# Minibinder variants against a Streptomycetaceae ANTAR domain-containing protein

The target was an ANTAR domain-containing protein from Streptomycetaceae.

Target sequence: MSTIEPADREAASPARVAADGQAEDGPGVAELEAEIDRLRTEVTQLRQAMASRSVNDQARGMVMVMARCPPQVAWEVLVEVSQHTNTKLREVAAALVATAHGRTKLPQPLGAELAAALRRRR

Starting minibinder: PPELSLSDEERRAAAGLSRRFGAAIARLEEEEDISGMSPEEIMRRVFTEEQAERFVELYQRHERELFA

This is the structural model for those sequences.
């Protein structure tokens, strides 16, 4: 019973030929609305990518200081932990960053694998 | 051991400095090759000496906390 939007009843009909010289406004407006929707989707996707990048950068910085290593090596550590635990890199990074915000330990097996990776690079 | 743990205030400070450091790394990478730079070199670009000393102290203690 969800088939009819009352506001759209007269617009959606096949119509009334007269109704739709509609036309010169309809196609232009519809194209603009589609463009607005596309741009909104792009903005959402960019914001999500930026948020994910921020967590990864924080985790990399934490590893840099804890292991006293350059950014490239810190990235390699995070990738190694991700691979050995079959955990997405983003999830490894988020778990590490979360320890700075209130948790004192990493969930296993992430904690053990991170400790091992740091030991291998000392 | 309690002396190894960060207080709530220290943890908030560490988290804030970590966010700033991560953002700085990302910005610097867009402008130059920092892939082999030490954390100390990068910290000198983004922190005062006092902030850098605090960041290192807090994260050395944090590491011990994580792996004690």
């Amino acid at each position: 019973m969800s088939t009819i939007e009352p506001a759209d009843r007269e617009a959606a009909s096949p119509a009334r030929v007269a109704a739709d010289g509609q036309a010169e406004d309809g196609p232009g407006v519809a194209e603009l609305e589609a463009e607005i929707d596309r741009l909104r989707t792009e903005v959402t996707q960019l914001r999500q990518a930026m948020a994910s990048r921020s967590v990864n950068d924080q985790a990399r910085g934490m590893v840099m200081v804890m292991a006293r290593c350059p950014p490239q090596v810190a990235w390699e550590v995070l990738v190694e932990v991700s691979q050995h635990t079959n955990t997405k890199l983003r999830e490894v990074a988020a778990a590490l960053v979360a320890t700075a915000h209130g948790r004192t330990k990493l969930p296993q097996p992430l904690g053990a694998e991170l400790a091992a990776a740091l030991r291998r690079r000392r | 051991p309690p002396e190894l743990s960060l207080s709530d205030e220290e943890r908030r400070a560490a988290a804030g400095l970590s966010r700033r450091f991560g953002a700085a790394i990302a910005r610097l990478e867009e402008e130059e090759d920092i892939s082999g730079m030490s954390p100390e070199e990068i910290m000198r670009r983004v922190f005062t000496e006092e902030q850098a000393e605090r960041f290192v102290e807090l994260y050395q203690r944090h590491e011990r906390e994580l792996f004690a």

All structures and mutational effects were inferred from computational predictions rather than measured.

## Ile25Trp

The Ile25Trp variant's predicted affinity sank far below that of the starting design, which remained the template. Ile25, in binder helix 1, had lightly touched target Arg60, Gly61 and Met64. The variant could not be placed reliably on the target, so its contacts were unknown, but the indole was probably too large for this space.

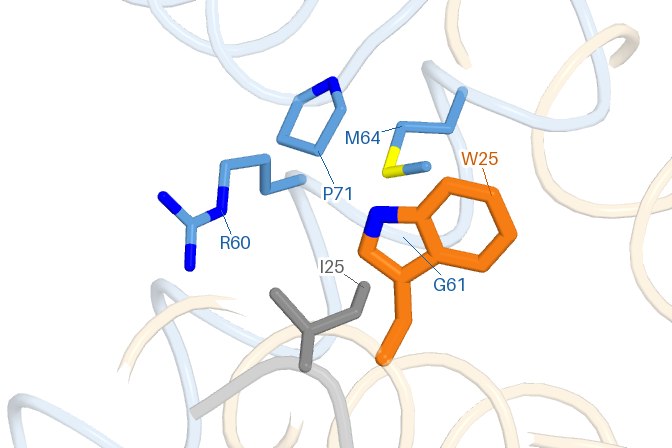
Ile25Trp, laid onto the earlier pose near target Arg60, Gly61 and Met64, with the old side chain gray, the new one orange and target residues blue. Here and below, any dashes link polar atoms that lie close in one sampled model; the text goes by what most predictions agree on, which may be fewer bonds.

## Gly22Tyr

The predicted consequence of Gly22Tyr was greatly weakened binding, and the template was kept. Gly22, in helix 1, had grazed target Asp57 and Gln58. Tyrosine packed against Gln58, but binder Ala15 and Arg19 lost their packing on target His101 and Gln58, respectively. The ring may have prevented the close approach that glycine allowed the helix.

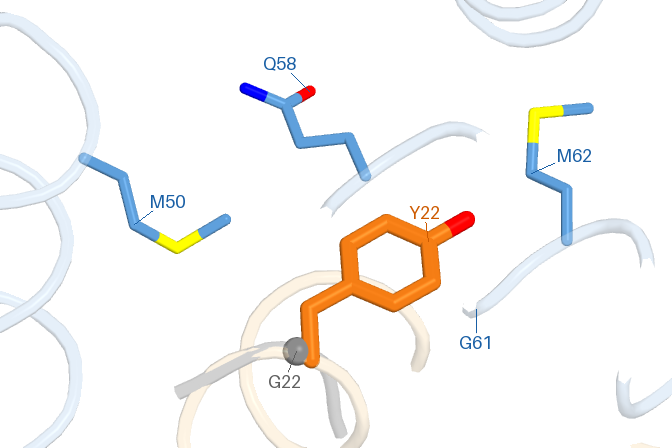
Gly22Tyr near target Gln58, Gly61 and Met62, with the old binder laid onto the new pose.

## Glu65Tyr

Against the template, Glu65Tyr won on predicted affinity and was carried forward. Glu65, in helix 3, had scarcely reached target Lys105, whereas tyrosine rested against it, as aromatic rings often do along lysine's hydrocarbon stem. Binder Val56 also gained packing on target Val65, and binder His62 a hydrogen bond to the backbone of target Thr99, suggesting a better-seated helix.

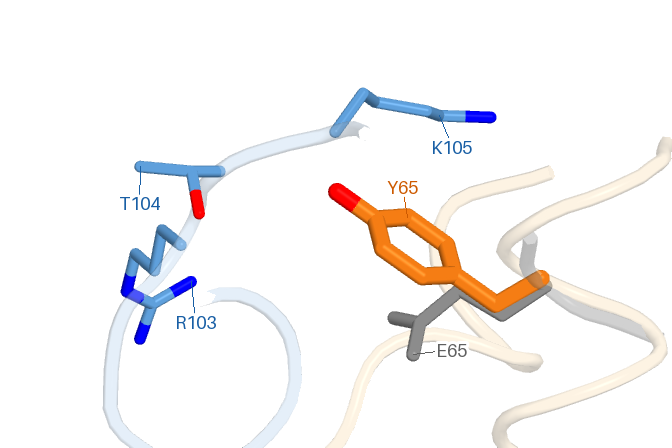
Glu65Tyr beside target Arg103, Thr104 and Lys105.

## Tyr59Met

Tyr59Met was classified as affinity-enhancing in the prediction and joined the template. Tyr59, in helix 3, had packed against target Met62 and Ala100. Methionine kept the Met62 contact and exchanged Ala100 for target Val65, while binder Phe67 gained target Gly111. A flexible, nonpolar chain probably fitted this hydrophobic patch better than a rigid ring bearing a hydroxyl.

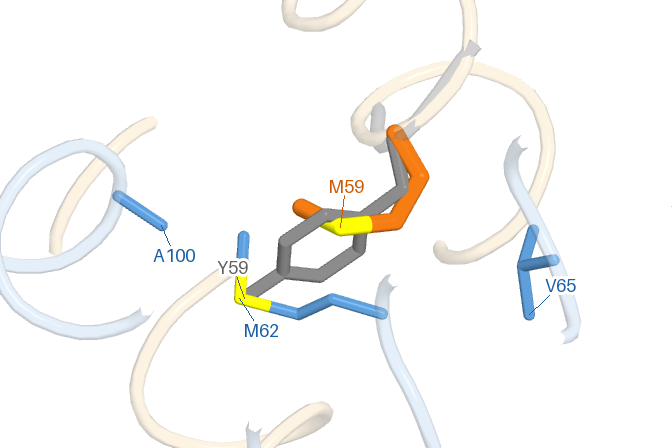
Tyr59Met among target Met62, Val65 and Ala100.

## Ala26Leu

The Ala26Leu variant's predicted affinity stayed about level with the template's, and alanine was retained. Both side chains at this helix 1 position only brushed target Arg53 and Asp57, charged residues that presumably offered leucine little nonpolar surface.

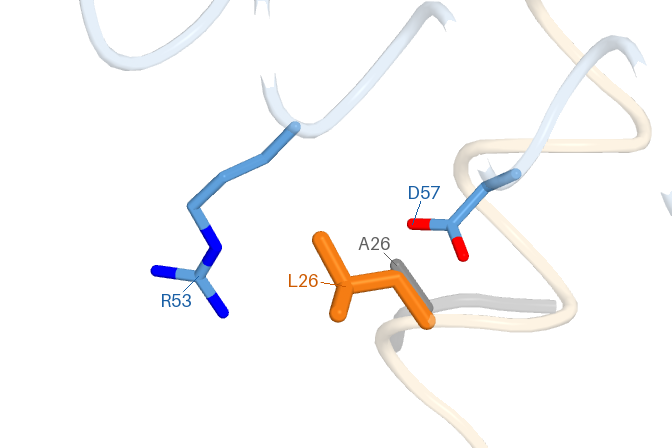
Ala26Leu near target Arg53 and Asp57.

## Ser18Ile

Ser18Ile resulted in stronger predicted binding, and the variant became the template. Ser18, in helix 1, had made only marginal contact with target Gln58 and Met62. Isoleucine packed against both, although binder Arg19 lost its packing on Gln58. The larger hydrophobic side chain likely filled space beside target Met62, extending the patch already covered by binder Met59.

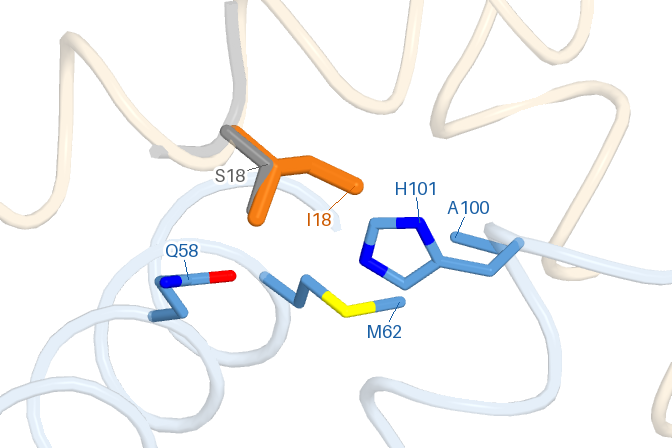
Ser18Ile with target Gln58, Met62, Ala100 and His101.

## Tyr65Met

Against the template, Tyr65Met roughly tied on predicted affinity and was not adopted. In this template, Tyr65 of helix 3 packed against target Lys105, hydrogen-bonded to it through its own backbone, and also bonded to the backbone of target Arg103. Methionine kept only a light touch on Lys105. The earlier gain here may therefore have owed more to replacing glutamate with an uncharged residue than to tyrosine's particular contacts.

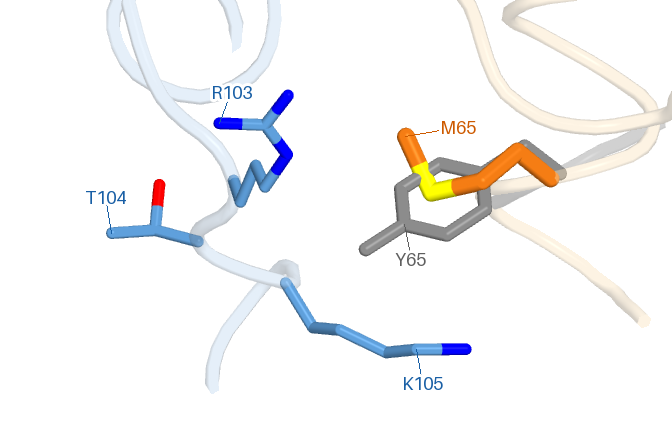
Tyr65Met beside target Arg103, Thr104 and Lys105.

## Ala15Leu

Ala15Leu was classed as neutral for predicted affinity, leaving the template unchanged. Ala15, in helix 1, had skimmed target Ala100 and His101, and leucine packed against both. The contacts did not explain why this brought no benefit.

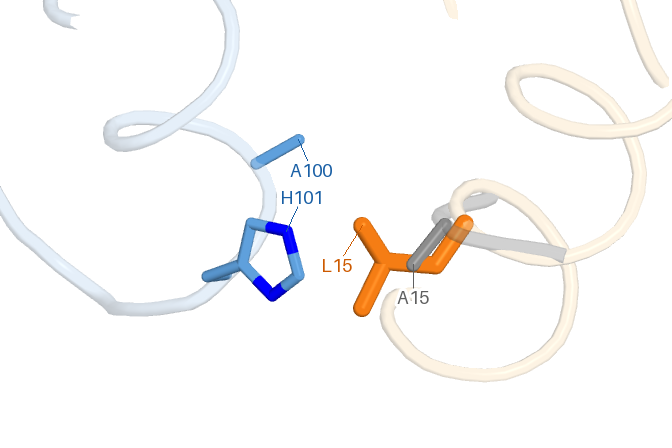
Ala15Leu next to target Ala100 and His101.

## Ser35Trp

With Ser35Trp, modelled target engagement was comparable to the template's, and serine stayed. This binder loop position kept its backbone-to-backbone hydrogen bond with target Gln72, and tryptophan added packing on target Gln72 and Trp75. The backbone bond, available to either residue, may have mattered more than the side chain.

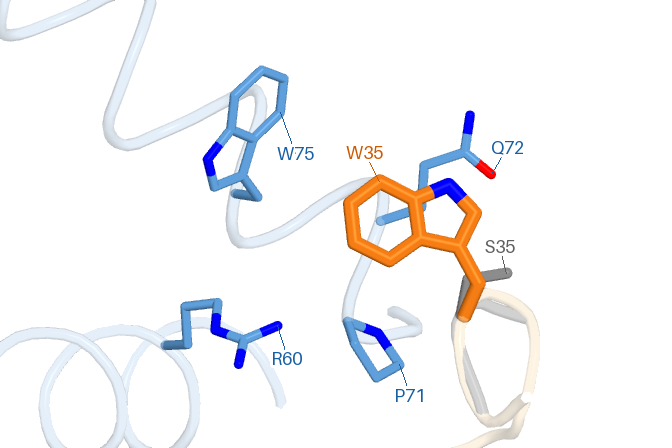
Ser35Trp with target Pro71, Gln72 and Trp75.

## Ser38Ala

The Ser38Ala variant's computed affinity remained close to the template's, and the mutation was set aside. Neither residue at this loop position made lasting contact with the target, consistent with a hydroxyl that the interface did not need.

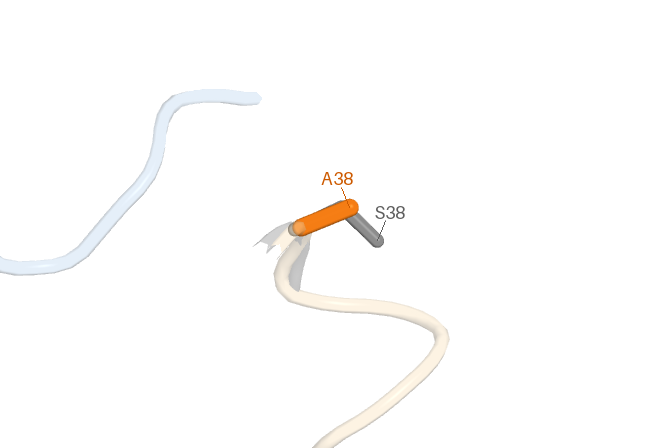
Ser38Ala, with no target residue close enough to be drawn.

## Gly22Asn

The predicted consequence of Gly22Asn was weakened binding, so glycine was kept. Where glycine had lightly touched target Asp57 and Gln58, asparagine packed against Asp57. Binder Ser5, Leu6 and Arg11 gained contacts with target Arg103, and binder Glu29 no longer lay near the like-charged Asp57, but these apparent benefits did not prevail. Together with Gly22Tyr, this suggested that helix 1 had little room for a side chain here, with the larger one costing more.

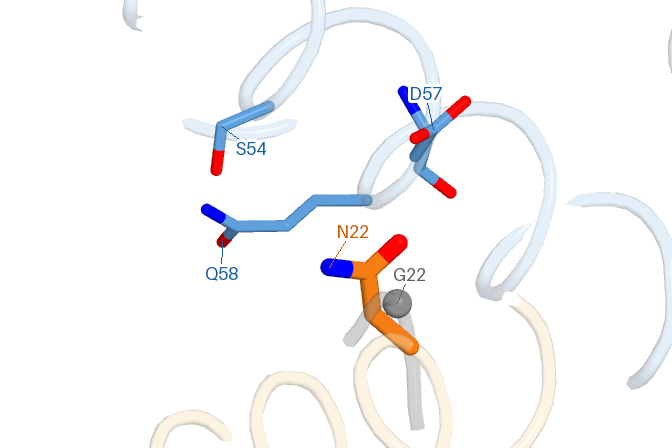
Gly22Asn near target Ser54, Asp57 and Gln58.

## Asp8Pro

Asp8Pro approximately matched the template on predicted affinity and was not carried forward. Asp8, near the start of helix 1, had formed a salt bridge with target Arg103, whereas proline made no persistent target contact. The bridge thus appeared dispensable, and proline is often tolerated in a helix's first turn.

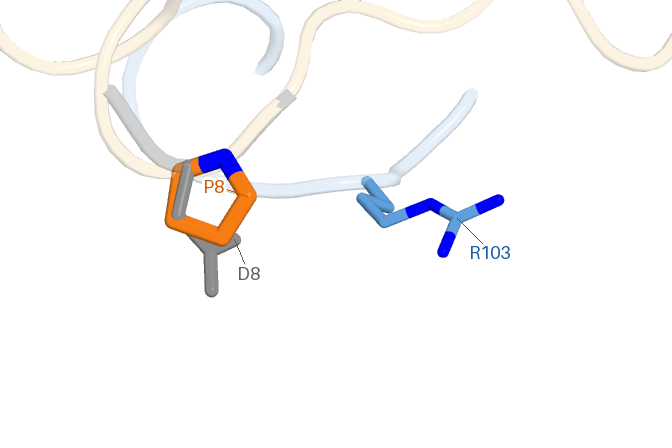
Asp8Pro beside target Arg103.

## Arg19Glu

The prediction classified Arg19Glu as affinity-neutral, and the template stood. Arg19, in helix 1, had only grazed target Gln58 and His101. Glutamate packed against Gln58, and binder Arg11 gained packing on target Arg103. Tolerance of the reversal implied that charge mattered little at this position.

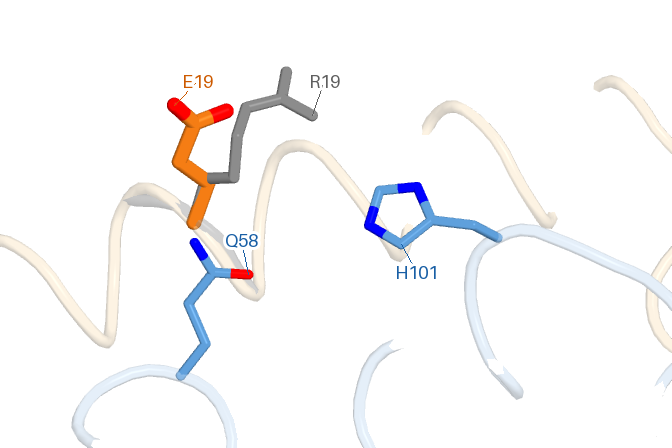
Arg19Glu with target Gln58 and His101.

## Phe67Leu

Phe67Leu had little effect on predicted target engagement relative to the template, and phenylalanine was retained. Phe67, in helix 3, had lain against target Leu106, Gly111, Leu114, Ala115 and Leu118, of which leucine kept only Ala115. Binder Arg11, Arg19 and Phe21 gained packing on target Arg103, Gln58 and Val65, respectively. Either these gains compensated, or the ring contributed less than its contacts suggested.

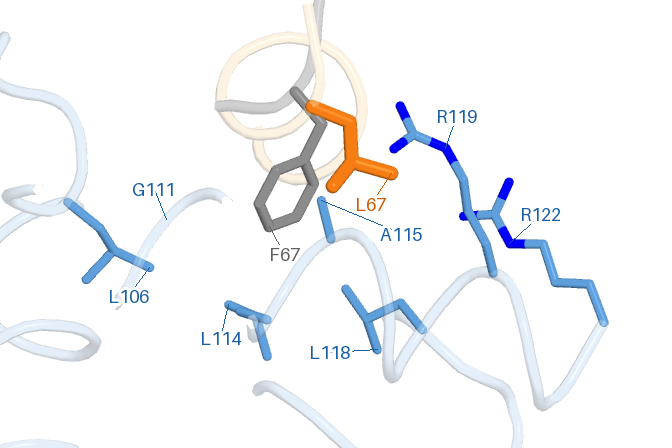
Phe67Leu among target Leu106, Gly111, Leu114, Ala115 and Leu118.

## Arg19His

The Arg19His variant's expected affinity stayed near that of the template, which was kept. Histidine packed against target Gln58, which arginine had only brushed, and binder Arg11 gained a hydrogen bond to the backbone of target Thr99. As with glutamate, closer contact from this helix 1 position seemed to add little.

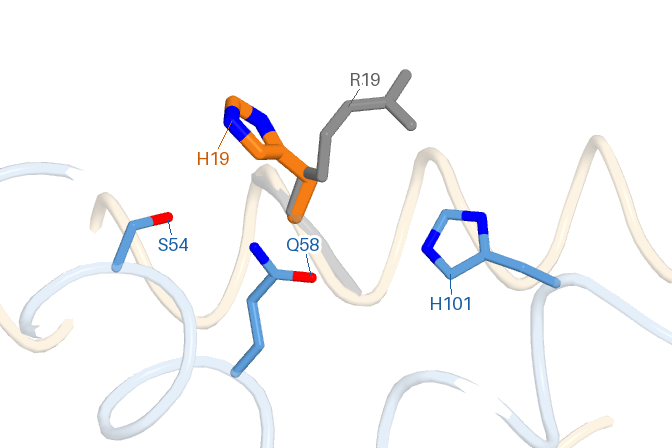
Arg19His near target Ser54, Gln58 and His101.

## Val56Phe

Val56Phe preserved predicted binding and did not displace the template. Val56, in helix 3, already packed against target Val65. Phenylalanine additionally reached target Arg68, while binder Phe21 and Met43 gained contact with target Val65. Valine apparently supplied enough nonpolar surface here.

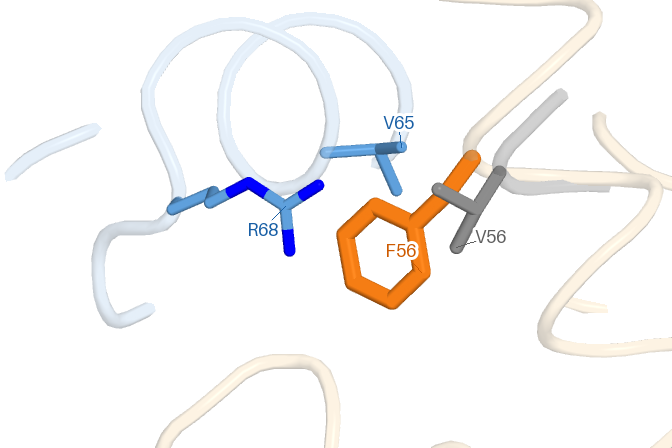
Val56Phe beside target Val65 and Arg68.

## Arg20Ala

Against the template, Arg20Ala essentially tied on computed affinity and was not adopted. Neither residue at this helix 1 position engaged the target consistently, which probably explained the tolerance. New packing of binder Arg11 on target Arg103, and of binder Arg19 on target Gln58, brought no evident advantage.

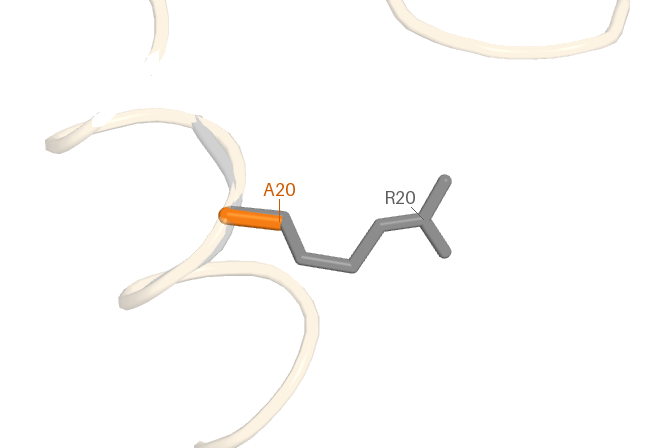
Arg20Ala, with no target residue near enough to be shown.

## Met37Tyr

Met37Tyr was predicted to be affinity-neutral, and methionine remained. This loop residue had lightly touched target Met64, Pro70 and Pro71, and tyrosine added only a glancing contact with target Cys69. Binder Ile42 gained packing on target Met64 as binder Ile25 lost it, changes that may have offset each other.

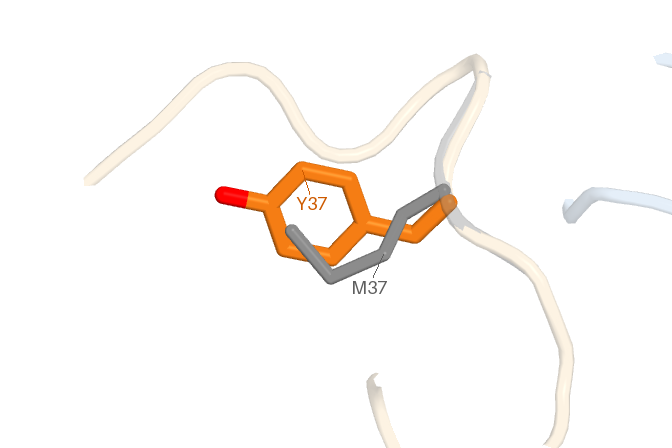
Met37Tyr, shown without target residues.

## Ser18Ile+Tyr59Met+Glu65Tyr

The best design overall carried Ser18Ile+Tyr59Met+Glu65Tyr. Its predicted binding was far better than that of the starting design, and its interface was modelled with confidence.

Final minibinder: PPELSLSDEERRAAAGLIRRFGAAIARLEEEEDISGMSPEEIMRRVFTEEQAERFVELMQRHERYLFA

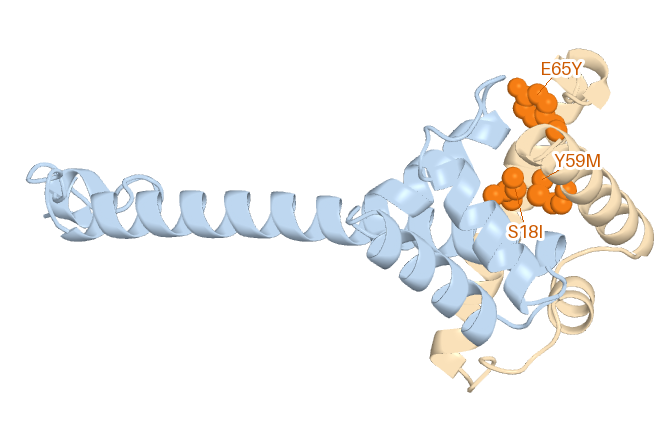
The whole final complex, with the target pale blue, the binder pale orange and the Ser18Ile+Tyr59Met+Glu65Tyr side chains as orange spheres.

## What the predictions favored

The predictions favored nonpolar side chains of suitable size against the target helix running from Gln58 to Val65. Binder Ile18 and the flexible Met59 each improved predicted binding beside target Met62, while binder Phe21, Ile25, Phe55 and Val56 covered the adjoining surface. Binder position 65, beside target Lys105, favored an uncharged residue, with tyrosine and methionine performing similarly.

Around this core, binder Ile34, Pro39 and Ile42 packed against the target's Arg68 to Pro71 region, and the backbone of binder Ser35 bonded to target Gln72. Binder His62 and Leu66 engaged target Thr99, and binder Glu29 and Glu63 paired with target Arg60 and Arg122, respectively. No trial isolated the value of these contacts. Binder position 67 accepted either phenylalanine or leucine against its hydrophobic patch.

The changes to avoid were those that added bulk where helix 1 appeared most confined: position 22 favored glycine over both asparagine and tyrosine, and position 25 strongly favored isoleucine over tryptophan. Larger side chains at binder positions 15, 26, 35, 37 and 56 were tolerated without predicted gain, so added contact alone was a poor guide to improvement.